# Side-chain preferences of a minibinder against NT5C

A methionine in the last helix of the target, the 5' nucleotidase, deoxy (pyrimidine), type C protein (NT5C) from Eubacteriales, lies where two helices of a 78-residue minibinder meet its surface. All structures and outcomes below are computed predictions, plausible but not verified by measurement.

Target sequence: MSEIWEILHRPDTVVFFDIDGTLTSYNYGKHHAHHELDGKPEFRDVNIYADCKRLKPLYDYISGHDVNRLFCISREPHGHEEWKSEMVERLYGIPASHCFYTLEAREKPQIVMNKVKELFPDISPESVVLMDDNDDTLGMYMTQTPFCTAHPMLFMEKM

Starting binder sequence: SKEEDNLNLLKWAVRHFLKAVKDYKEGKVSFSVLIHIVKLAFLKATPEEILEMIKKQMKQQGIKDPAPVILFEKAKNQ

In silico complex, binder last:
């Protein structure tokens, strides 16, 4: 059992999830996969999150954990924050008020540090997990925060 | 259903495999990362189903470079 898996299952652990590629389903019906559509002019007003499906292992983890300790942080430069928040709440039960958004991924480390200090001022850094599928973002978290990091594919191993 | 969940997870794993192939070609990740993702995909699908999904997602993304197919075959044999 990996050390990060043990940390994730402690009841006091706080988790910040990326959304795209971490919590999103790639089954968009007749639409292309999310990243092929993101930023393209012809899809700017298409809600690609309406057809997302939950990732069962992530749902099982989330539904068994204290929702007051679960958050999302996502780069959203195109104004789709409400679509993402609606999808996350519908599929996983994490409320829209727990979803935070940035214009650029490089902003994520400081925003997460600020939110942890605001919401959990006495928490040990080892009890915070930042989950993201983007290796550059994970690298910024590792160099700029004292928190734990994880790639969501670890949940495939534990099914 | 379990079949729907497995298909969704296969799609998810193959998406990450294609990203990892790109990162591997750019020198950002090692071949062992590709092996790991392929082994996870085997938990949900046969080699034939995985390859079919790779080709489908390559077409959807406009990827003409055969590297994902070649690297899948290489990783499968590890």
């Amino acid at each position: 059992m990996s050390e990060i898996w043990e940390i994730l299952h402690r009841p006091d652990t706080v988790v910040f999830f990326d959304i795209d590629g971490t919590l999103t389903s790639y089954n968009y019906g007749k639409h292309h996969a999310h990243h092929e559509l993101d930023g393209k002019p012809e899809f700017r007003d298409v809600n690609i999150y309406a057809d997302c499906k939950r990732l069962k292992p992530l749902y099982d983890y989330i539904s068994g954990h204290d929702v007051n300790r679960l958050f999302c942080i996502s780069r959203e430069p195109h104004g789709h924050e409400e679509w993402k928040s609606e999808m996350v709440e519908r599929l996983y039960g994490i409320p829209a008020s727990h979803c935070f958004y940035t214009l650029e991924a490089r902003e994520k480390p400081q925003i997460v540090m600020n939110k942890v200090k605001e919401l959990f001022p006495d928490i040990s850094p080892e009890s915070v997990v930042l989950m993201d599928d983007n290796d550059d973002t994970l690298g910024m978290y590792m160099t700029q925060t004292p928190f734990c990091t994880a790639h969501p594919m670890l949940f495939m191993e534990k099914m | 259903s379990k079949e729907e969940d497995n298909l969704n997870l296969l799609k998810w794993a193959v998406r990450h495999f294609l990203k990892a192939v790109k990162d591997y070609k750019e020198g950002k990740v090692s071949f062992s990362v590709l092996i790991h993702i392929v082994k996870l995909a085997f938990l949900k699908a046969t080699p034939e189903e995985i390859l079919e999904m790779i080709k489908k997602q390559m077409k959807q993304q406009g990827i003409k470079d055969p590297a994902p197919v070649i690297l899948f075959e290489k990783a499968k044999n590890q």

This methionine, target Met156, initially contacts binder Trp12 and Ala13 in helix 1, and Leu40 and Lys44 in helix 2. Each design carries one mutation and is compared with the baseline, the best design up to that point.

## The Tyr26 loop and C-terminus of the target

As modelled, R15G in helix 1 is a large gain for binding. Binder Arg15 lies against target Tyr26 and hydrogen-bonds to His35, whereas glycine only grazes Tyr26. Contacts appear nearby, including a hydrogen bond from the binder's Lys11 backbone to target Ser25, suggesting that removing the side chain lets the helix settle closer. R15G is carried forward.

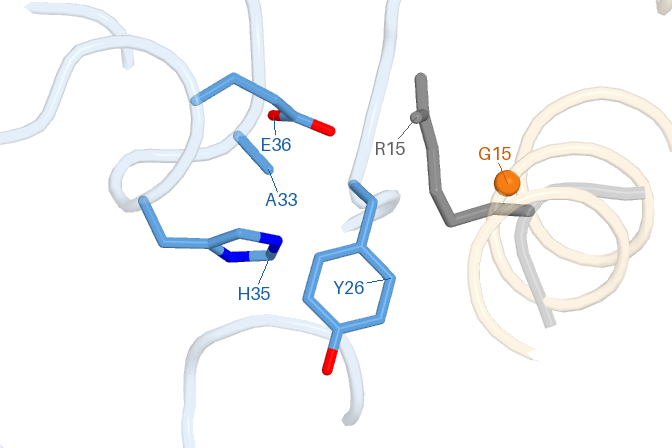
R15G near target Tyr26 and His35, with the old side chain gray, the new residue orange and target residues blue. These views use one predicted model apiece and draw its polar contacts as dashes; the discussion ignores those that don't recur across predictions.

Against the target, the L43K form is predicted to perform far better than the baseline. In binder helix 2, Leu43 scarcely reaches target Met156, but lysine hydrogen-bonds to the backbone of target Met156, Glu157 and Met159. Its positive amine probably suits the free carbonyl oxygens at the end of the target helix. L43K joins the baseline.

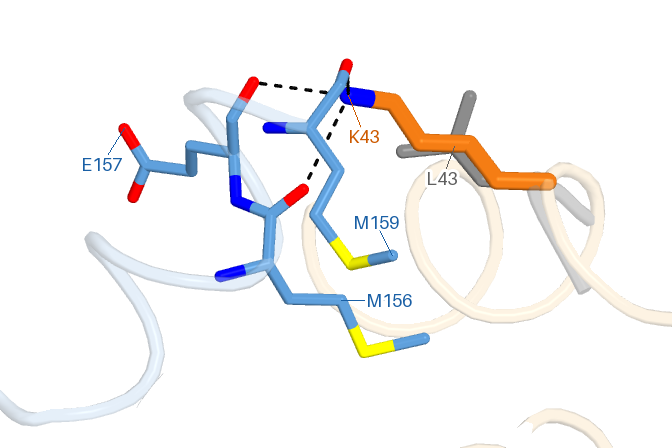
L43K beside target Met156, Glu157 and Met159.

With L9I introduced in helix 1, predicted affinity falls. Isoleucine keeps leucine's contacts with target Pro57 and Met159 and adds Met156. However, binder Trp12, Ala13 and His16 separate from target Leu58, Met156 and Met153, respectively. Branching close to the backbone may disturb this neighboring packing, and Leu9 stays.

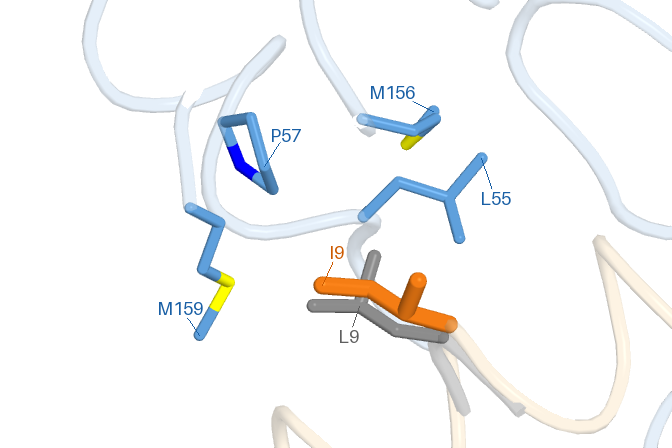
L9I among target Leu55, Pro57, Met156 and Met159.

## The target loops around Asp135 and Ser25

In the model, V29R is a loss for binding. Valine in this binder loop just brushes target Asp135, while arginine forms a salt bridge with it. Binder Lys43 meanwhile loses its hydrogen bonds to target Met156 and Met159, which may outweigh the new charge pair.

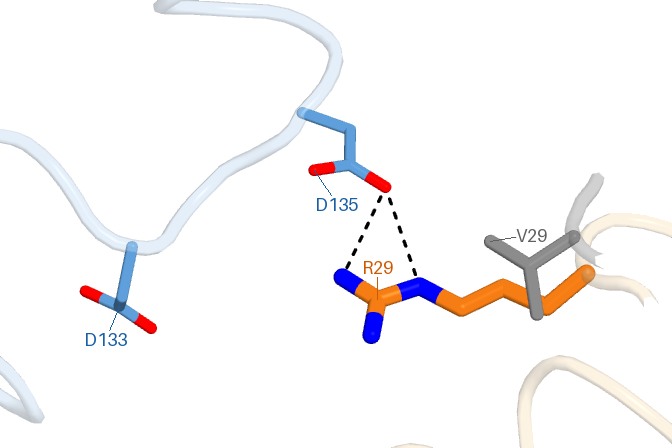
V29R near target Asp133 and Asp135.

The G15T form is expected to bind far more weakly than the baseline. Threonine rests on target Tyr26, where glycine has no stable contact. Binder Asn8 gains hydrogen bonds, but the losses include the bond from binder Lys43 to target Met159. A branched side chain here plausibly shifts how the binder sits.

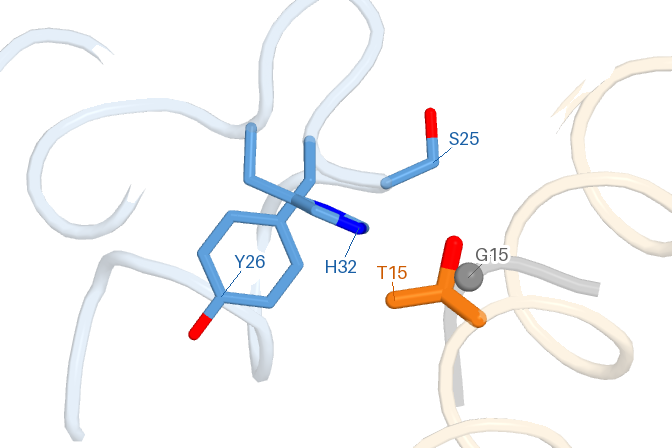
G15T beside target Ser25, Tyr26 and His32.

With G15D in place, computed affinity drops. Unlike glycine, aspartate lies against target Ser25 and Tyr26 and hydrogen-bonds to the Tyr26 backbone, so the contacts alone do not explain the loss. Arginine, threonine and aspartate all trail glycine, which suggests little room for a side chain. Gly15 is retained.

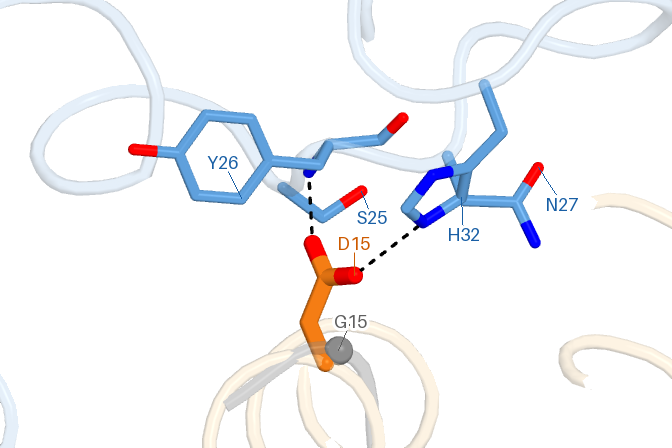
G15D beside target Ser25, Tyr26 and Asn27.

## The methionine patch and the polar rim

By prediction, K44V in helix 2 is a gain for binding. Lysine leans on target Met159, while valine rests on Met156, and binder Asn8 and Leu9 pick up contacts with target Arg54 and Leu55, respectively. A compact nonpolar group probably fits the methionine surface better than a long charged one. K44V enters the baseline.

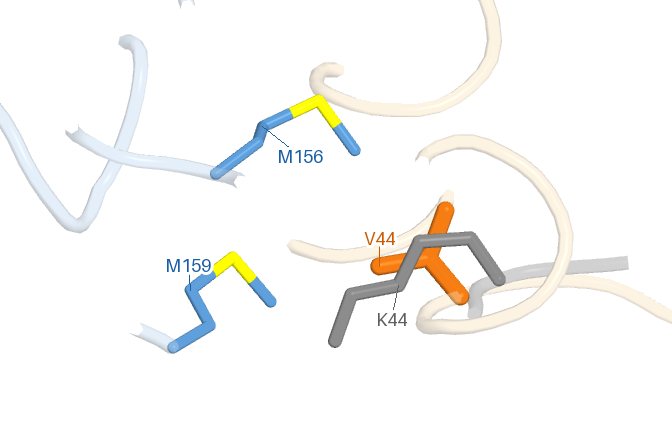
K44V next to target Met156 and Met159.

Against the target, the Q61A form is predicted to perform on a par with the baseline. Gln61, in binder helix 3, has no lasting target contact, and alanine only skims target His32, so little appears to be at stake. Gln61 stays.

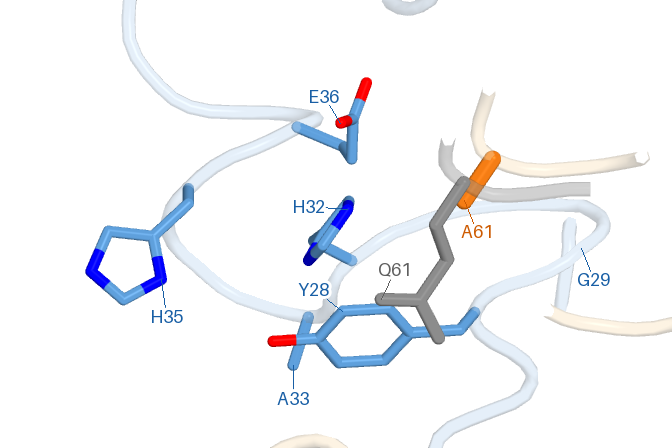
Q61A near target Gly29, His32 and Glu36.

With K19N introduced in helix 1, modelled affinity holds steady. Asparagine gives up lysine's salt bridge to target Asp133 and most of its contact with Tyr26. New hydrogen bonds between binder Gln60 and target Gly29 and His32 may compensate, or the bridge may contribute little. The mutation is not kept.

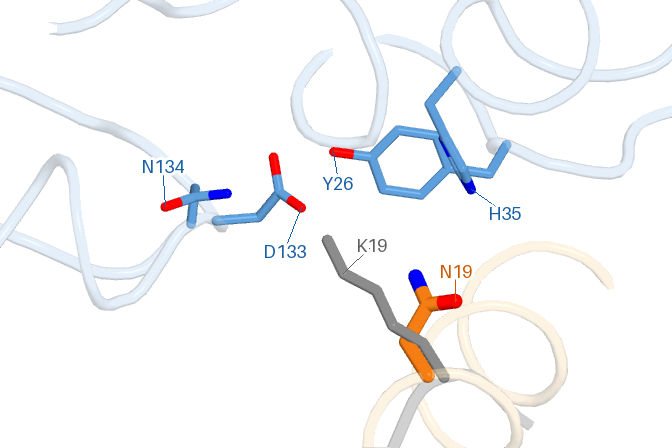
K19N near target Tyr26 and Asp133.

As computed, A41L makes no real difference to binding. Alanine and leucine at this helix 2 position both make only glancing contact with target Met156, so the added bulk probably buries little extra surface. Ala41 remains.

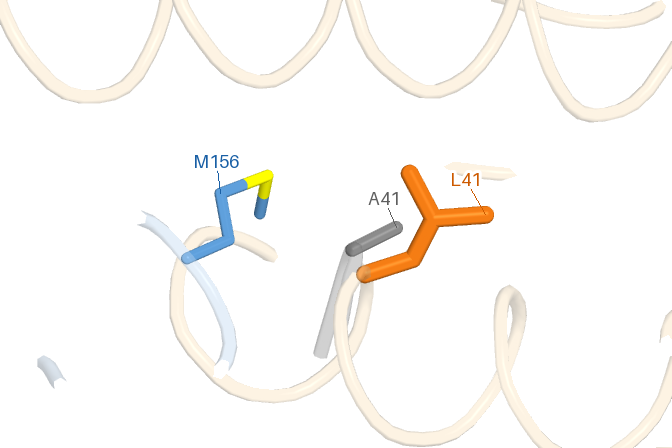
A41L next to target Met156.

The V44W form is predicted to perform far worse than the baseline. Tryptophan, like valine, contacts target Met156, but binder Trp12, Ala13 and His16 lose the same packing as with L9I. The large ring may prop the binder away from the hydrophobic patch.

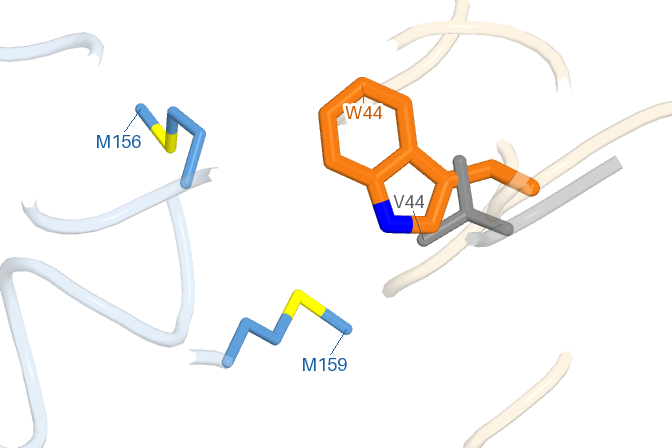
V44W beside target Met156 and Met159.

## The edges of the interface

With Q60E introduced in helix 3, expected affinity is essentially unchanged. Glutamine and glutamate both hydrogen-bond to target Asn27, which apparently tolerates a neutral or charged partner. The baseline keeps Gln60.

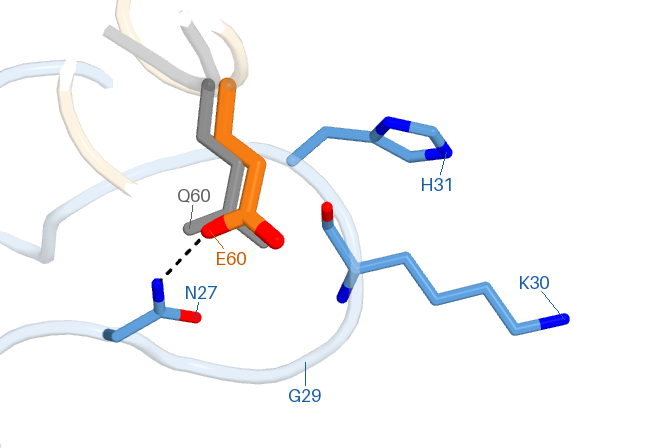
Q60E near target Asn27, Gly29 and Lys30.

In the model, D23A is neutral for binding. Binder Asp23, in helix 1, lies near the like-charged target Asp135 in the starting design, but no longer does in the baseline. Alanine also makes no steady contact and probably has no repulsion to relieve. Asp23 stays.

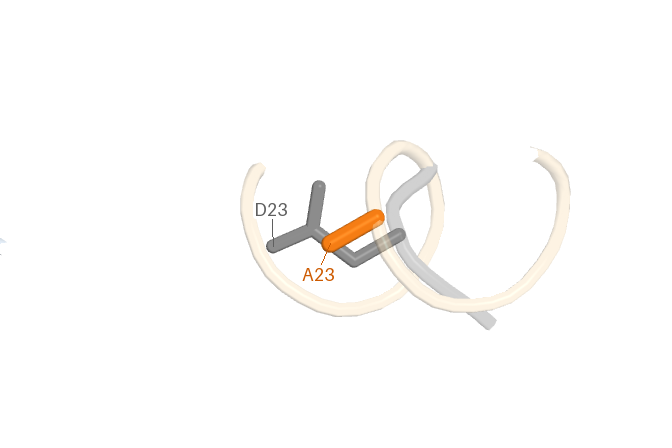
D23A, with no target residue close enough to be drawn.

The D5E form is predicted to bind about as well as the baseline. Both acidic side chains lie against target Lys56 from the start of binder helix 1, and the extra length appears to add nothing. Asp5 is retained.

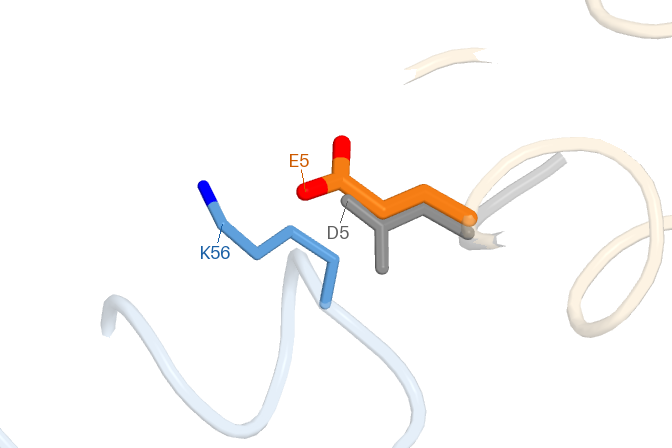
D5E next to target Lys56.

## Binder helix 2 at the target's C-terminus

With V44F introduced, predicted affinity declines. Phenylalanine keeps valine's contact with target Met156 and adds Met159, so the contacts offer no clear cause. Taken with the tryptophan result, the decline suggests that aromatic rings are too bulky here.

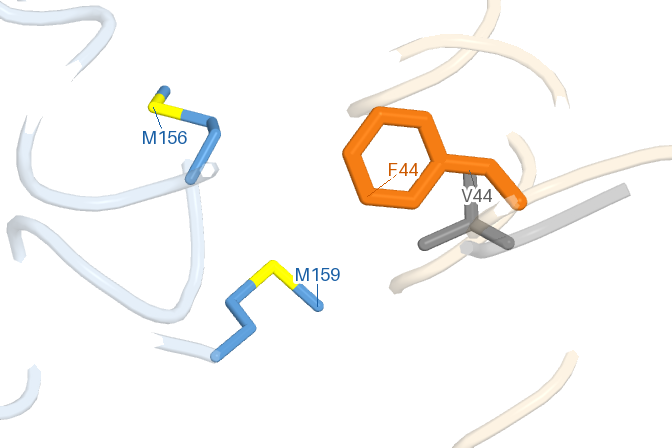
V44F beside target Met156 and Met159.

As modelled, K43Y is a loss for binding. Tyrosine only brushes target Met156, Glu157 and Met159, and lysine's hydrogen bonds to their backbone disappear. Leucine also trails lysine, supporting the inference that this position depends on a flexible, charged hydrogen-bond donor.

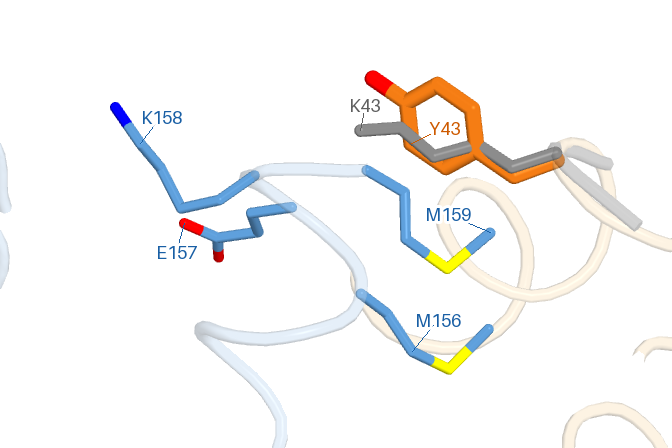
K43Y beside target Met156, Glu157, Lys158 and Met159.

## Binder helix 3 along the target's Asn27 loop

Against the target, the Q60N form is expected to perform much like the baseline. The shorter amide loses the hydrogen bond to target Asn27 and lightly touches His32, implying that this bond contributes little. The mutation is not adopted.

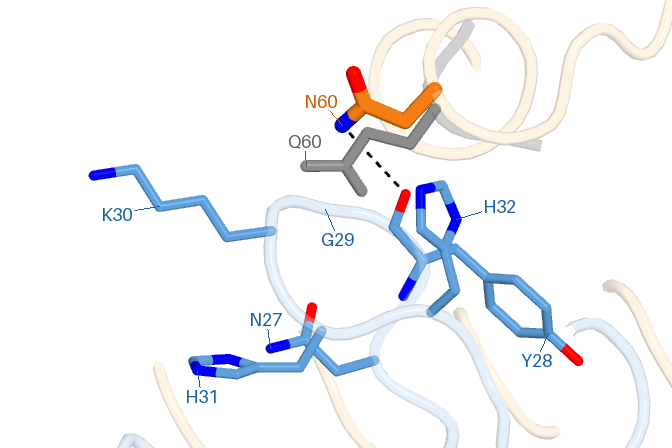
Q60N near target Asn27 and His32.

With Q57M in place, computed affinity stays about level. Glutamine lies against target Asn27, while methionine just reaches Tyr28 and Gly29. Binder Gln61 gains packing with target Gly29 as binder His16 loses packing with target Gly21, changes that may be minor or may offset each other. Gln57 remains.

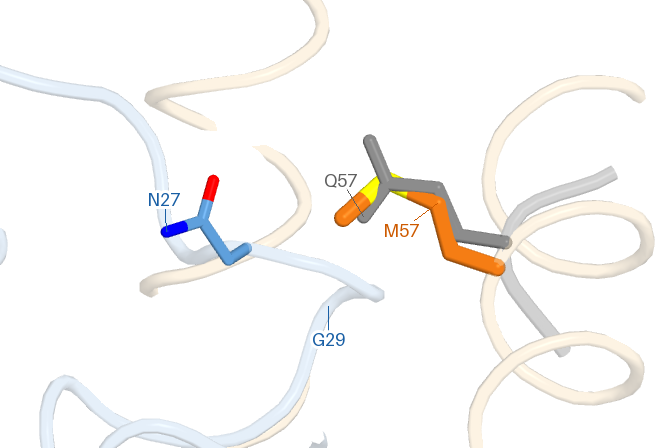
Q57M near target Asn27 and Gly29.

## The interface as a whole

The best design overall is R15G/L43K/K44V. It is predicted to bind far better than the starting design, and its interface is modelled with confidence.

Final binder sequence: SKEEDNLNLLKWAVGHFLKAVKDYKEGKVSFSVLIHIVKLAFKVATPEEILEMIKKQMKQQGIKDPAPVILFEKAKNQ

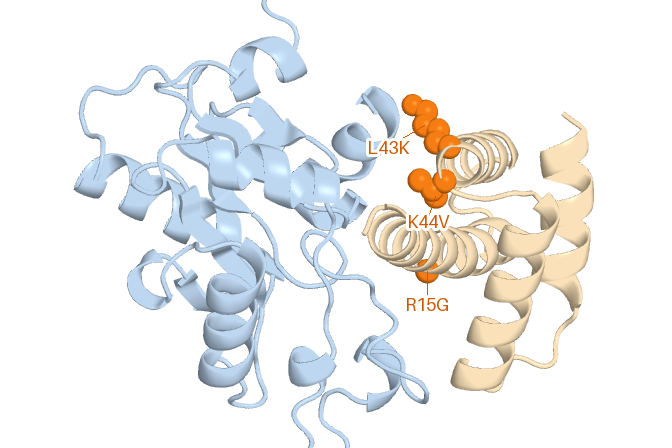
The final complex, with the target pale blue, the binder pale orange and side chains that differ from the start as orange spheres.

The predictions favor a hydrophobic core in which binder Leu9, Trp12, Ala13, Leu40 and Val44 surround target Met156. Binder Trp12 also reaches target Leu55, Leu58, Pro152 and Met153 and, like binder His16, hydrogen-bonds to the backbone of target Gly21. The roles of binder Trp12, Ala13, His16 and Leu40 are inferred from contacts alone, since none is mutated.

Around this core, the model prefers glycine at binder position 15 beside target Tyr26, lysine at 43 to engage the target's C-terminal backbone, and a compact nonpolar residue at 44. The substitutions tried at binder positions 5, 19, 23, 41, 57, 60 and 61 matter little. The predictions disfavor added bulk at 15, aromatic rings at 44, leucine or tyrosine at 43, isoleucine at 9 and arginine at 29, even where such a residue makes a new contact of its own.